# A minibinder against holo-[acyl-carrier-protein] synthase

The target was bacterial holo-[acyl-carrier-protein] synthase, which attaches the phosphopantetheine arm to acyl carrier protein. The site was a largely nonpolar face of a β-sheet, bordered by a polar hairpin turn and a helix.

Target sequence: MILGVGLDLIEVSRVESAIRKQGAPFLERIGRPAEHKAAPAKSAASARRAEYWAARFAAKEAFAKALGTGIGATVPFRSVGVVKSASGKPELEYSLELKRVLKRRGVTKAHLSLTHTAQYAAAMVVLEGKGTRGK

Starting binder: NEEIEELIRLFLAYMQESERFAERAEKEGDPDLKREYEEKARSFMRKLAEVLKRLREAGFKDSSQ

The predicted pose of the binder on its target:
């Protein structure tokens, strides 16, 4: 059964501005190790870096909305990230703590759709599962 | 709610179209066709913004499914 749906759309320029104003500490609060490893180099054009990170922002926000919490104590930004599968498709990865939350809520599958242009990033997350255990 | 479900389907469809045209643009060697595909991808992204606005106005709560 579908347990939740989350959508997010973010302007790439907002992410570019945040990176410019706050620098590396901003991205360190947000990105998981695998996301930093896959990111464009710091020497890459700021627009290319912003496109990459805007997509990650949108995915994390969409996931947290699908879970019903939003980004916060239950789903910090660094608890969920985007990785590529063997086929190259974007997929979600989770911290150990978040995996326990998902199991308790009966979530067995998360579907991620992700796209972006120079101007926008959009994400949709659908959570599937049994939807049984509270708390 | 049928309106919200239709808007969610529309959001997904526009995402898929945007991705499809962006992928075509990446692979296209003809500069004019490449530019045309890039423009189409951007057009679908703008439509996503409109759909999201309509979802919020219709009372969509992300966890209320």
């Amino acid at each position: 059964m579908i347990l939740g749906v989350g959508l997010d759309l973010i302007e790439v320029s907002r992410v570019e501005s945040a990176i410019r104003k706050q620098g590396a500490p901003f991205l360190e609060r947000i990105g998981r190790p695998a996301e930093h490893k896959a990111a464009p180099a710091k020497s890459a054009a700021s627009a290319r870096r912003a496109e990459y990170w805007a997509a990650r922002f949108a995915a994390k926000e969409a996931f947290a909305k699908a879970l019903g919490t939003g980004i916060g104590a239950t789903v910090p930004f660094r608890s969920v990230g985007v990785v590529k599968s063997a086929s190259g498709k974007p997929e979600l990865e989770y911290s150990l703590e978040l995996k326990r939350v998902l199991k308790r809520r009966g979530v067995t599958k998360a579907h991620l759709s992700l796209t972006h242009t120079a101007q926008y990033a959009a994400a949709m997350v659908v959570l599937e599962g049994k939807g049984t255990r509270g708390k | 709610n049928e309106e919200i479900e239709e808007l969610i389907r529309l959001f997904l469809a526009y995402m898929q179209e945007s991705e499809r045209f962006a992928e075509r643009a990446e692979k296209e060697g003809d500069p004019d066709l490449k530019r045309e595909y890039e423009e189409k991808a951007r057009s679908f992204m703008r439509k996503l913004a409109e759909v999201l606005k309509r979802l919020r106005e219709a009372g969509f709560k992300d966890s209320s499914q």

All structures and binding outcomes here were predicted by computer, and none was measured.

The binder began as two helices and a C-terminal loop. On helix 1, I8, F11 and L12 covered target V5, L7 and M124, while M15 lay across the hairpin strands. Helix 2 set R42 and M45 near the turn and L52 against target L7. In the loop, F60 also met target L7, and D62 touched target K65. Each design was built on the incumbent, the best binder so far, and compared with it.

## The helices beside the hairpin turn

The A41F variant was predicted to be a worse binder than the incumbent. Binder A41, on helix 2, had only grazed target T117, and with phenylalanine there the complex could not be placed reliably. The space beside the turn may have been too tight or too polar for an aromatic ring.

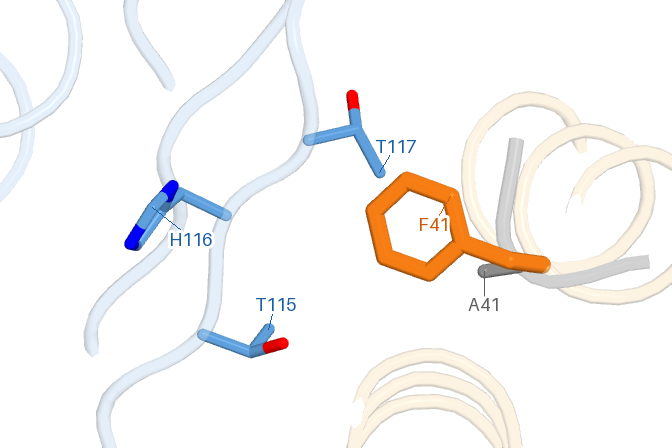
A41F laid onto the incumbent's pose near target T115, H116 and T117, with the old side chain gray, the new one orange and target residues blue. In every panel, a dashed line is a polar contact in that particular model; the discussion ignores those that don't recur across predictions.

S18Q undermined the modelled interaction. Binder S18, on helix 1, had sat just within reach of target T115 and T117. Glutamine could in principle have reached further to form a hydrogen bond, but no dependable pose emerged, perhaps because the longer side chain crowded the hairpin.

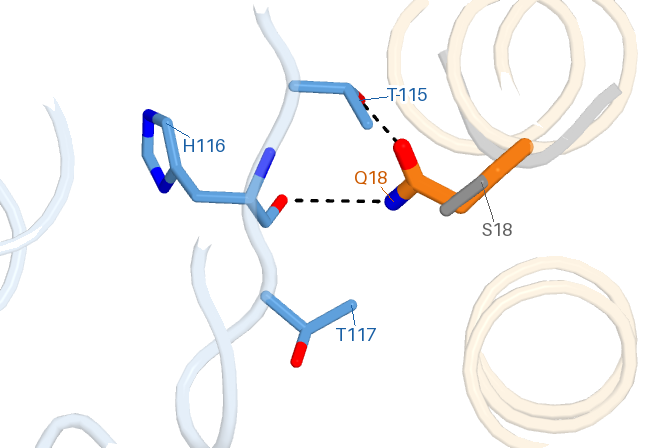
S18Q beside target T115, H116 and T117.

## The C-terminal loop

D62G/S63V brought an improvement in predicted affinity over the incumbent. Binder D62 had rested against target K65, whereas G62 formed a backbone-to-backbone hydrogen bond with target L7. Binder S63 had brushed target V5, K65 and G68, and V63 instead settled against L7. Elsewhere, binder L48 and L52 gained contact with target L9, binder S64 hydrogen-bonded to target D8, and binder R56 no longer sat near the like charge of target K65.

Glycine's flexibility plausibly let the loop approach the strand while valine covered a nonpolar side chain, though their contributions were not separated. Both mutations were carried forward.

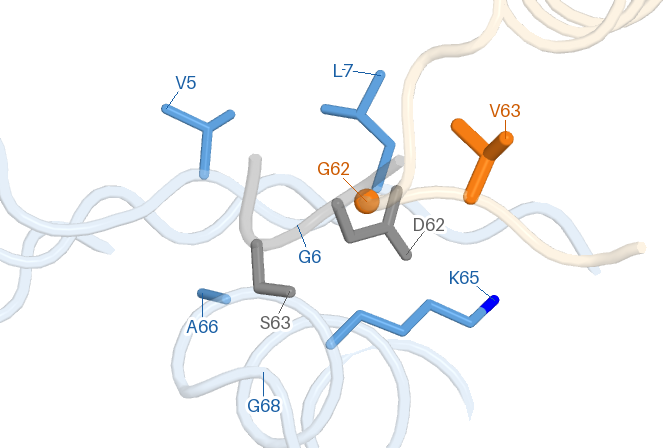
D62G/S63V with target V5, G6, L7, K65, A66 and G68.

## The helices across the sheet

With L12E/S18G introduced, predicted affinity fell sharply. On helix 1, L12 had covered target M124 and S18 had lightly touched target T117. The variant had no trustworthy pose. A carboxylate beside methionine may have been unfavorable, and glycine may have loosened the helix, but the loss could not be assigned to either.

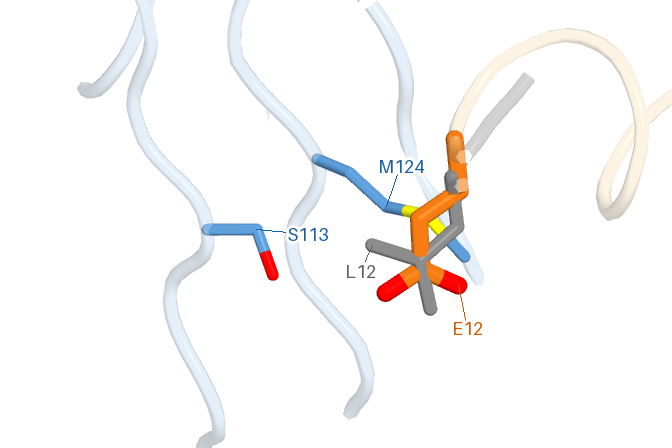
L12E near target S113 and M124.

The L48I variant was computed to bind the target less well than the incumbent. Both leucine and isoleucine at this helix 2 position contacted target L9, so the contacts did not explain the decline. Isoleucine branches closer to the backbone, which might have altered the fit or strained the helix.

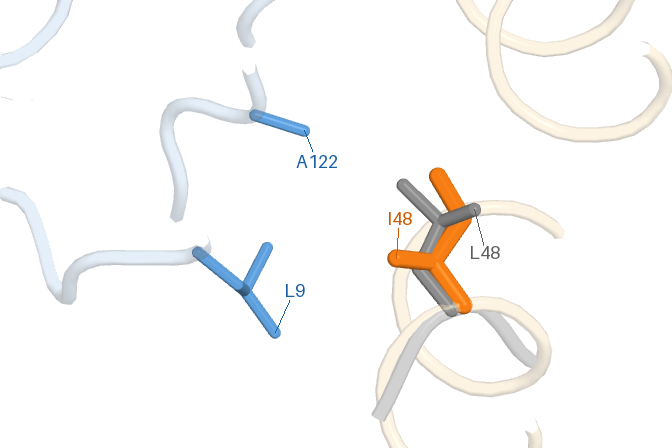
L48I beside target L9 and A122.

## Around the target's N-terminal strand

L52P/F60Y severely undermined the predicted interaction. Binder L52 had bridged target L7 and L9, and binder F60 had covered target V5 and L7. No convincing complex remained. Proline lacks the amide hydrogen that a helix relies on, making disruption of helix 2 a reasonable suspect, although the tyrosine came in the same design.

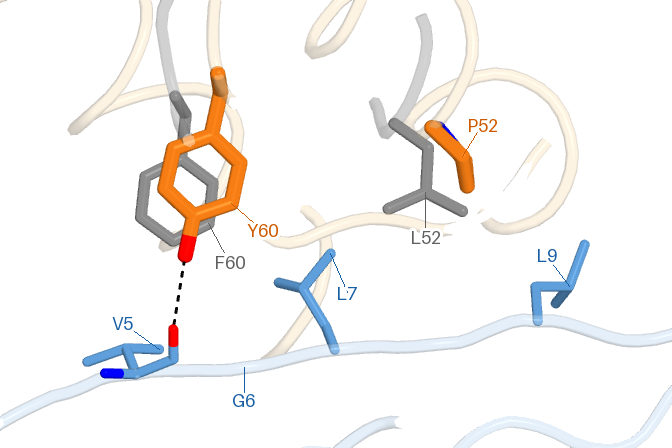
L52P/F60Y with target V5, G6, L7 and L9.

V63W produced a steep decline from the incumbent in expected affinity. Valine had held the binder's loop against target L7, while the tryptophan variant could not be positioned with confidence. Since both residues are hydrophobic, size and shape were the likelier problem.

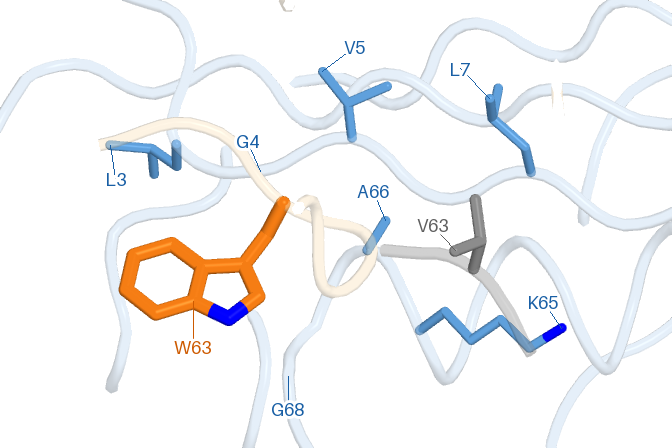
V63W laid onto the incumbent's pose near target V5, L7, K65 and G68.

With E19H/F60W introduced, computed affinity dropped a long way. Binder E19, on helix 1, had touched and hydrogen-bonded to target T115, and binder F60 had lain over target V5 and L7. The new pose was too uncertain to read. Histidine may have lost the hydrogen bond, tryptophan may have overfilled the space by the strand, or both.

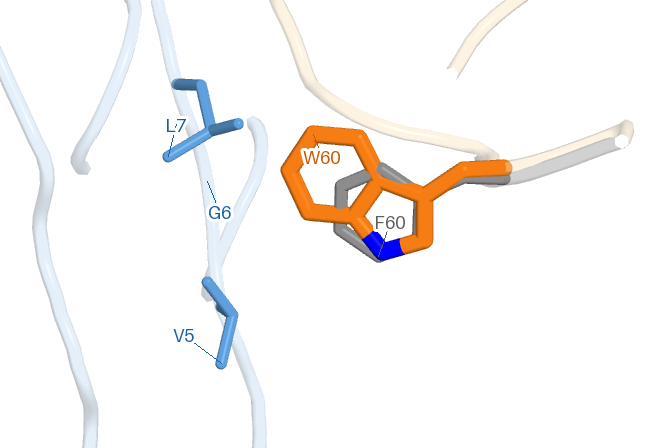
F60W laid onto the incumbent's pose beside target V5, G6 and L7.

## Both flanks of the site

The L12K/R42M variant was predicted to be a far worse binder than the incumbent. Binder L12 had contacted target M124, and binder R42 had leaned on target Q119. The pair in effect moved a positive charge from helix 2 to helix 1. Without a reliable pose, the contacts offered no explanation and singled out neither mutation.

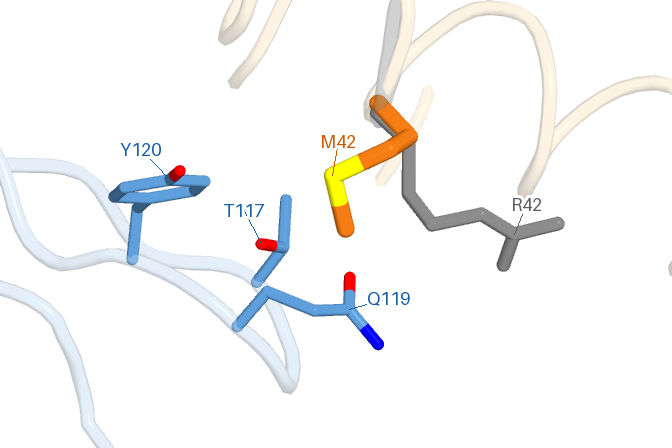
R42M laid onto the incumbent's pose near target T117, Q119 and Y120.

F60V/G62V greatly weakened the modelled interaction. In the binder's loop, F60 had covered target V5 and L7, and G62 had made the backbone hydrogen bond to L7. The variant found no well-defined placement. Valine offers less surface than phenylalanine and less backbone freedom than glycine, so either mutation could have unseated the loop.

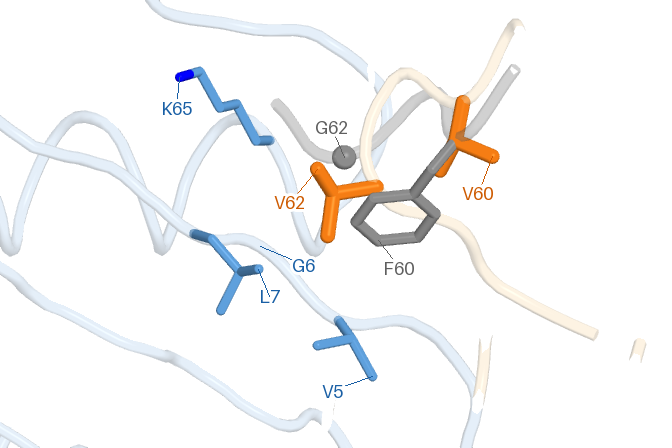
F60V/G62V with target V5, G6, L7 and K65.

For F11Y/L55F, predicted affinity showed a large decline from the incumbent. Binder F11 had pressed against target L7, which binder L55 only skimmed from helix 2. No credible pose was obtained afterward. A buried hydroxyl without a partner, or an added ring crowding the helices, could have accounted for the loss.

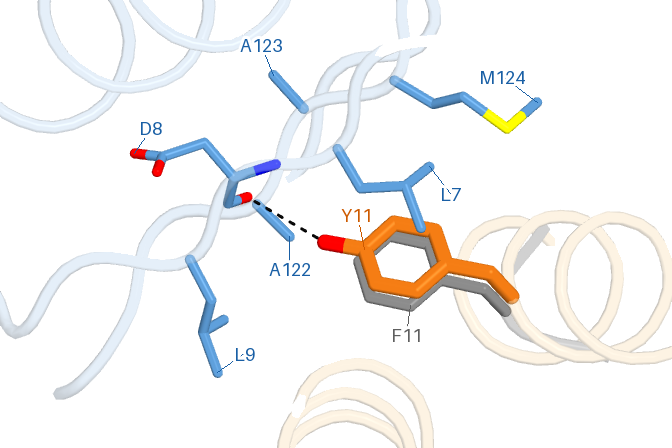
F11Y among target L7, L9, A122 and M124.

With R42E introduced, the binder's predicted affinity rose markedly. R42 had simply rested on target Q119. E42 kept that contact, added packing and a hydrogen bond with target T117, and hydrogen-bonded to the backbone of target A118 and Q119. Binder R46 also gained contact with target Y120, while the bond from binder S64 to target D8 was lost.

Turns often expose backbone NH groups, and a carboxylate can accept hydrogen bonds from them, unlike the side chains of arginine or methionine. That probably explained the gain. R42E was carried forward alongside D62G/S63V.

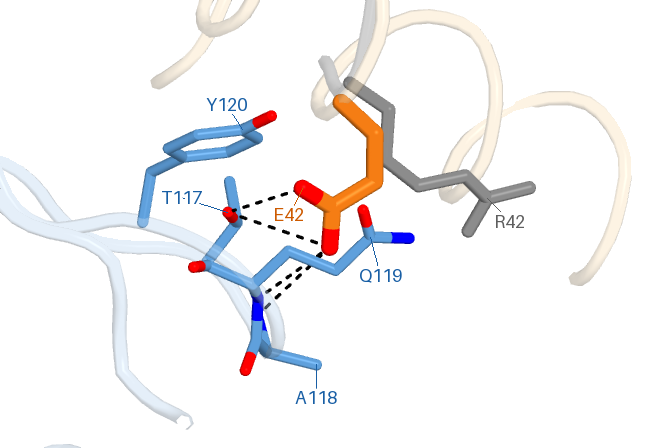
R42E at target T117, A118, Q119 and Y120.

## The binder's sheet-facing surface

The S18A/L55E variant was expected to bind much less well than the new incumbent. Binder S18 had made only glancing contact with target T117, as had binder L55 with target L7, yet the complex could no longer be modelled reliably. Such slight contacts explained little. Glutamate may have brought charge too near the nonpolar patch or disturbed the binder's own core, though a cost from alanine could not be excluded.

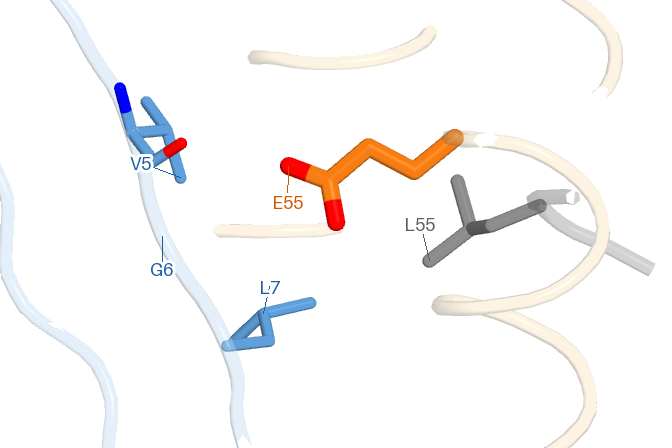
L55E near target V5, G6 and L7.

L48F badly undermined the computed interaction. Binder L48 had fitted against target L9, and phenylalanine left the pose unresolved. Together with L48I, this suggested that the position depended on leucine's shape as well as its hydrophobicity.

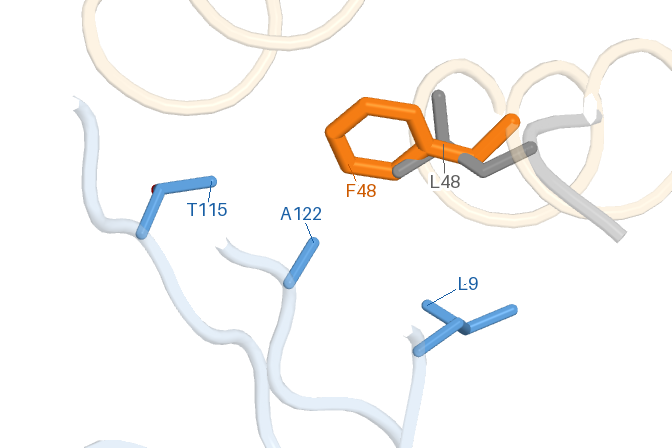
L48F with target L9, T115 and A122.

L12S/F60Y gave no clear departure from the incumbent in predicted affinity. Where binder L12 had covered target M124, S12 scarcely reached it, and binder I8 lost its contact there too. Binder F60's packing on target V5 and L7 gave way to a hydrogen bond from Y60 to the V5 backbone. That bond may have offset the lost packing, or both mutations may have been nearly neutral. Neither was kept.

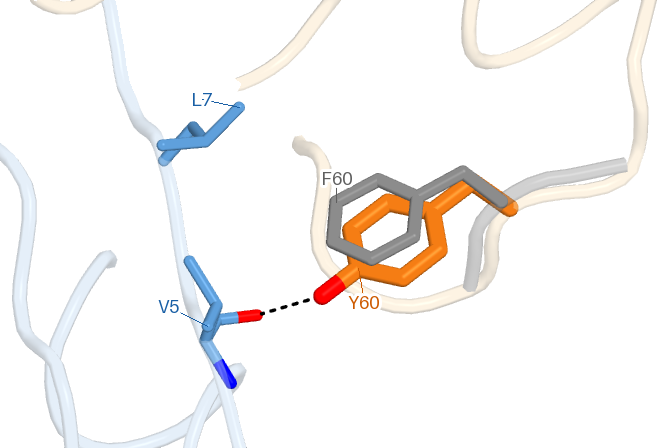
F60Y beside target V5 and L7.

With L12R introduced, predicted affinity held roughly steady. Binder R12 lay against target M124 as leucine had, presumably using its aliphatic stem while the charged tip stayed in solvent. Positive charge here was therefore unlikely to be the whole explanation for L12K/R42M. The incumbent was retained.

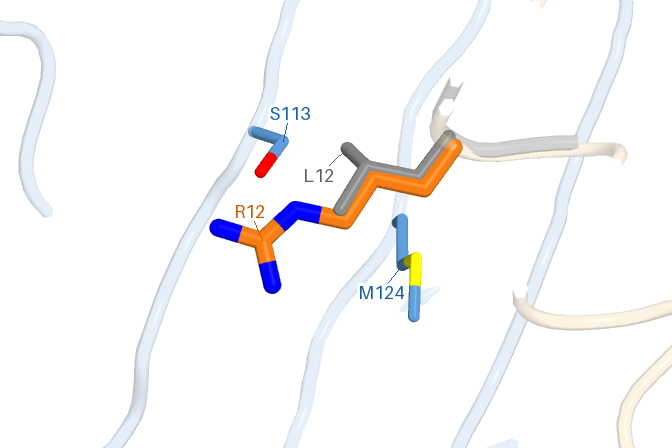
L12R near target S113 and M124.

## The whole interface

The best design carried R42E/D62G/S63V. It was predicted to bind far better than the starting binder, with a confidently modelled interface in which binder S64 hydrogen-bonded to target K65.

Final binder: NEEIEELIRLFLAYMQESERFAERAEKEGDPDLKREYEEKAESFMRKLAEVLKRLREAGFKGVSQ

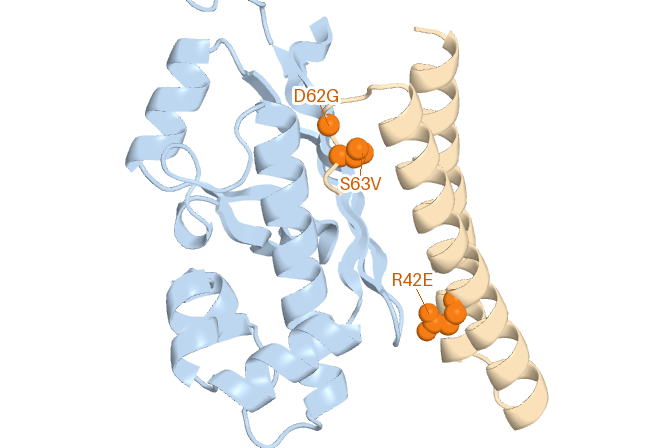
The final complex, with the target pale blue, the binder pale orange and the side chains that differ from the start as orange spheres.

The predictions favored a nonpolar binder face with hydrogen bonds at both ends. Binder I8, F11, L48, L52 and F60 covered target V5, L7, L9 and M124, while binder M15 and M45, which were never varied, spanned the hairpin. At one end, glutamate at binder position 42 engaged the target's T117–Q119 turn. At the other, glycine at 62 together with a compact valine at 63 brought the binder's loop onto target L7.

Among the other binder positions, 48 favored leucine over isoleucine or phenylalanine, whereas 12 tolerated arginine, or serine when paired with Y60. The predictions argued against added bulk at 18, 41, 48 and 63. Paired mutations gave less certain warnings against proline or glycine in the helices, acidic residues at 12 or 55, and replacing F11, E19 or G62.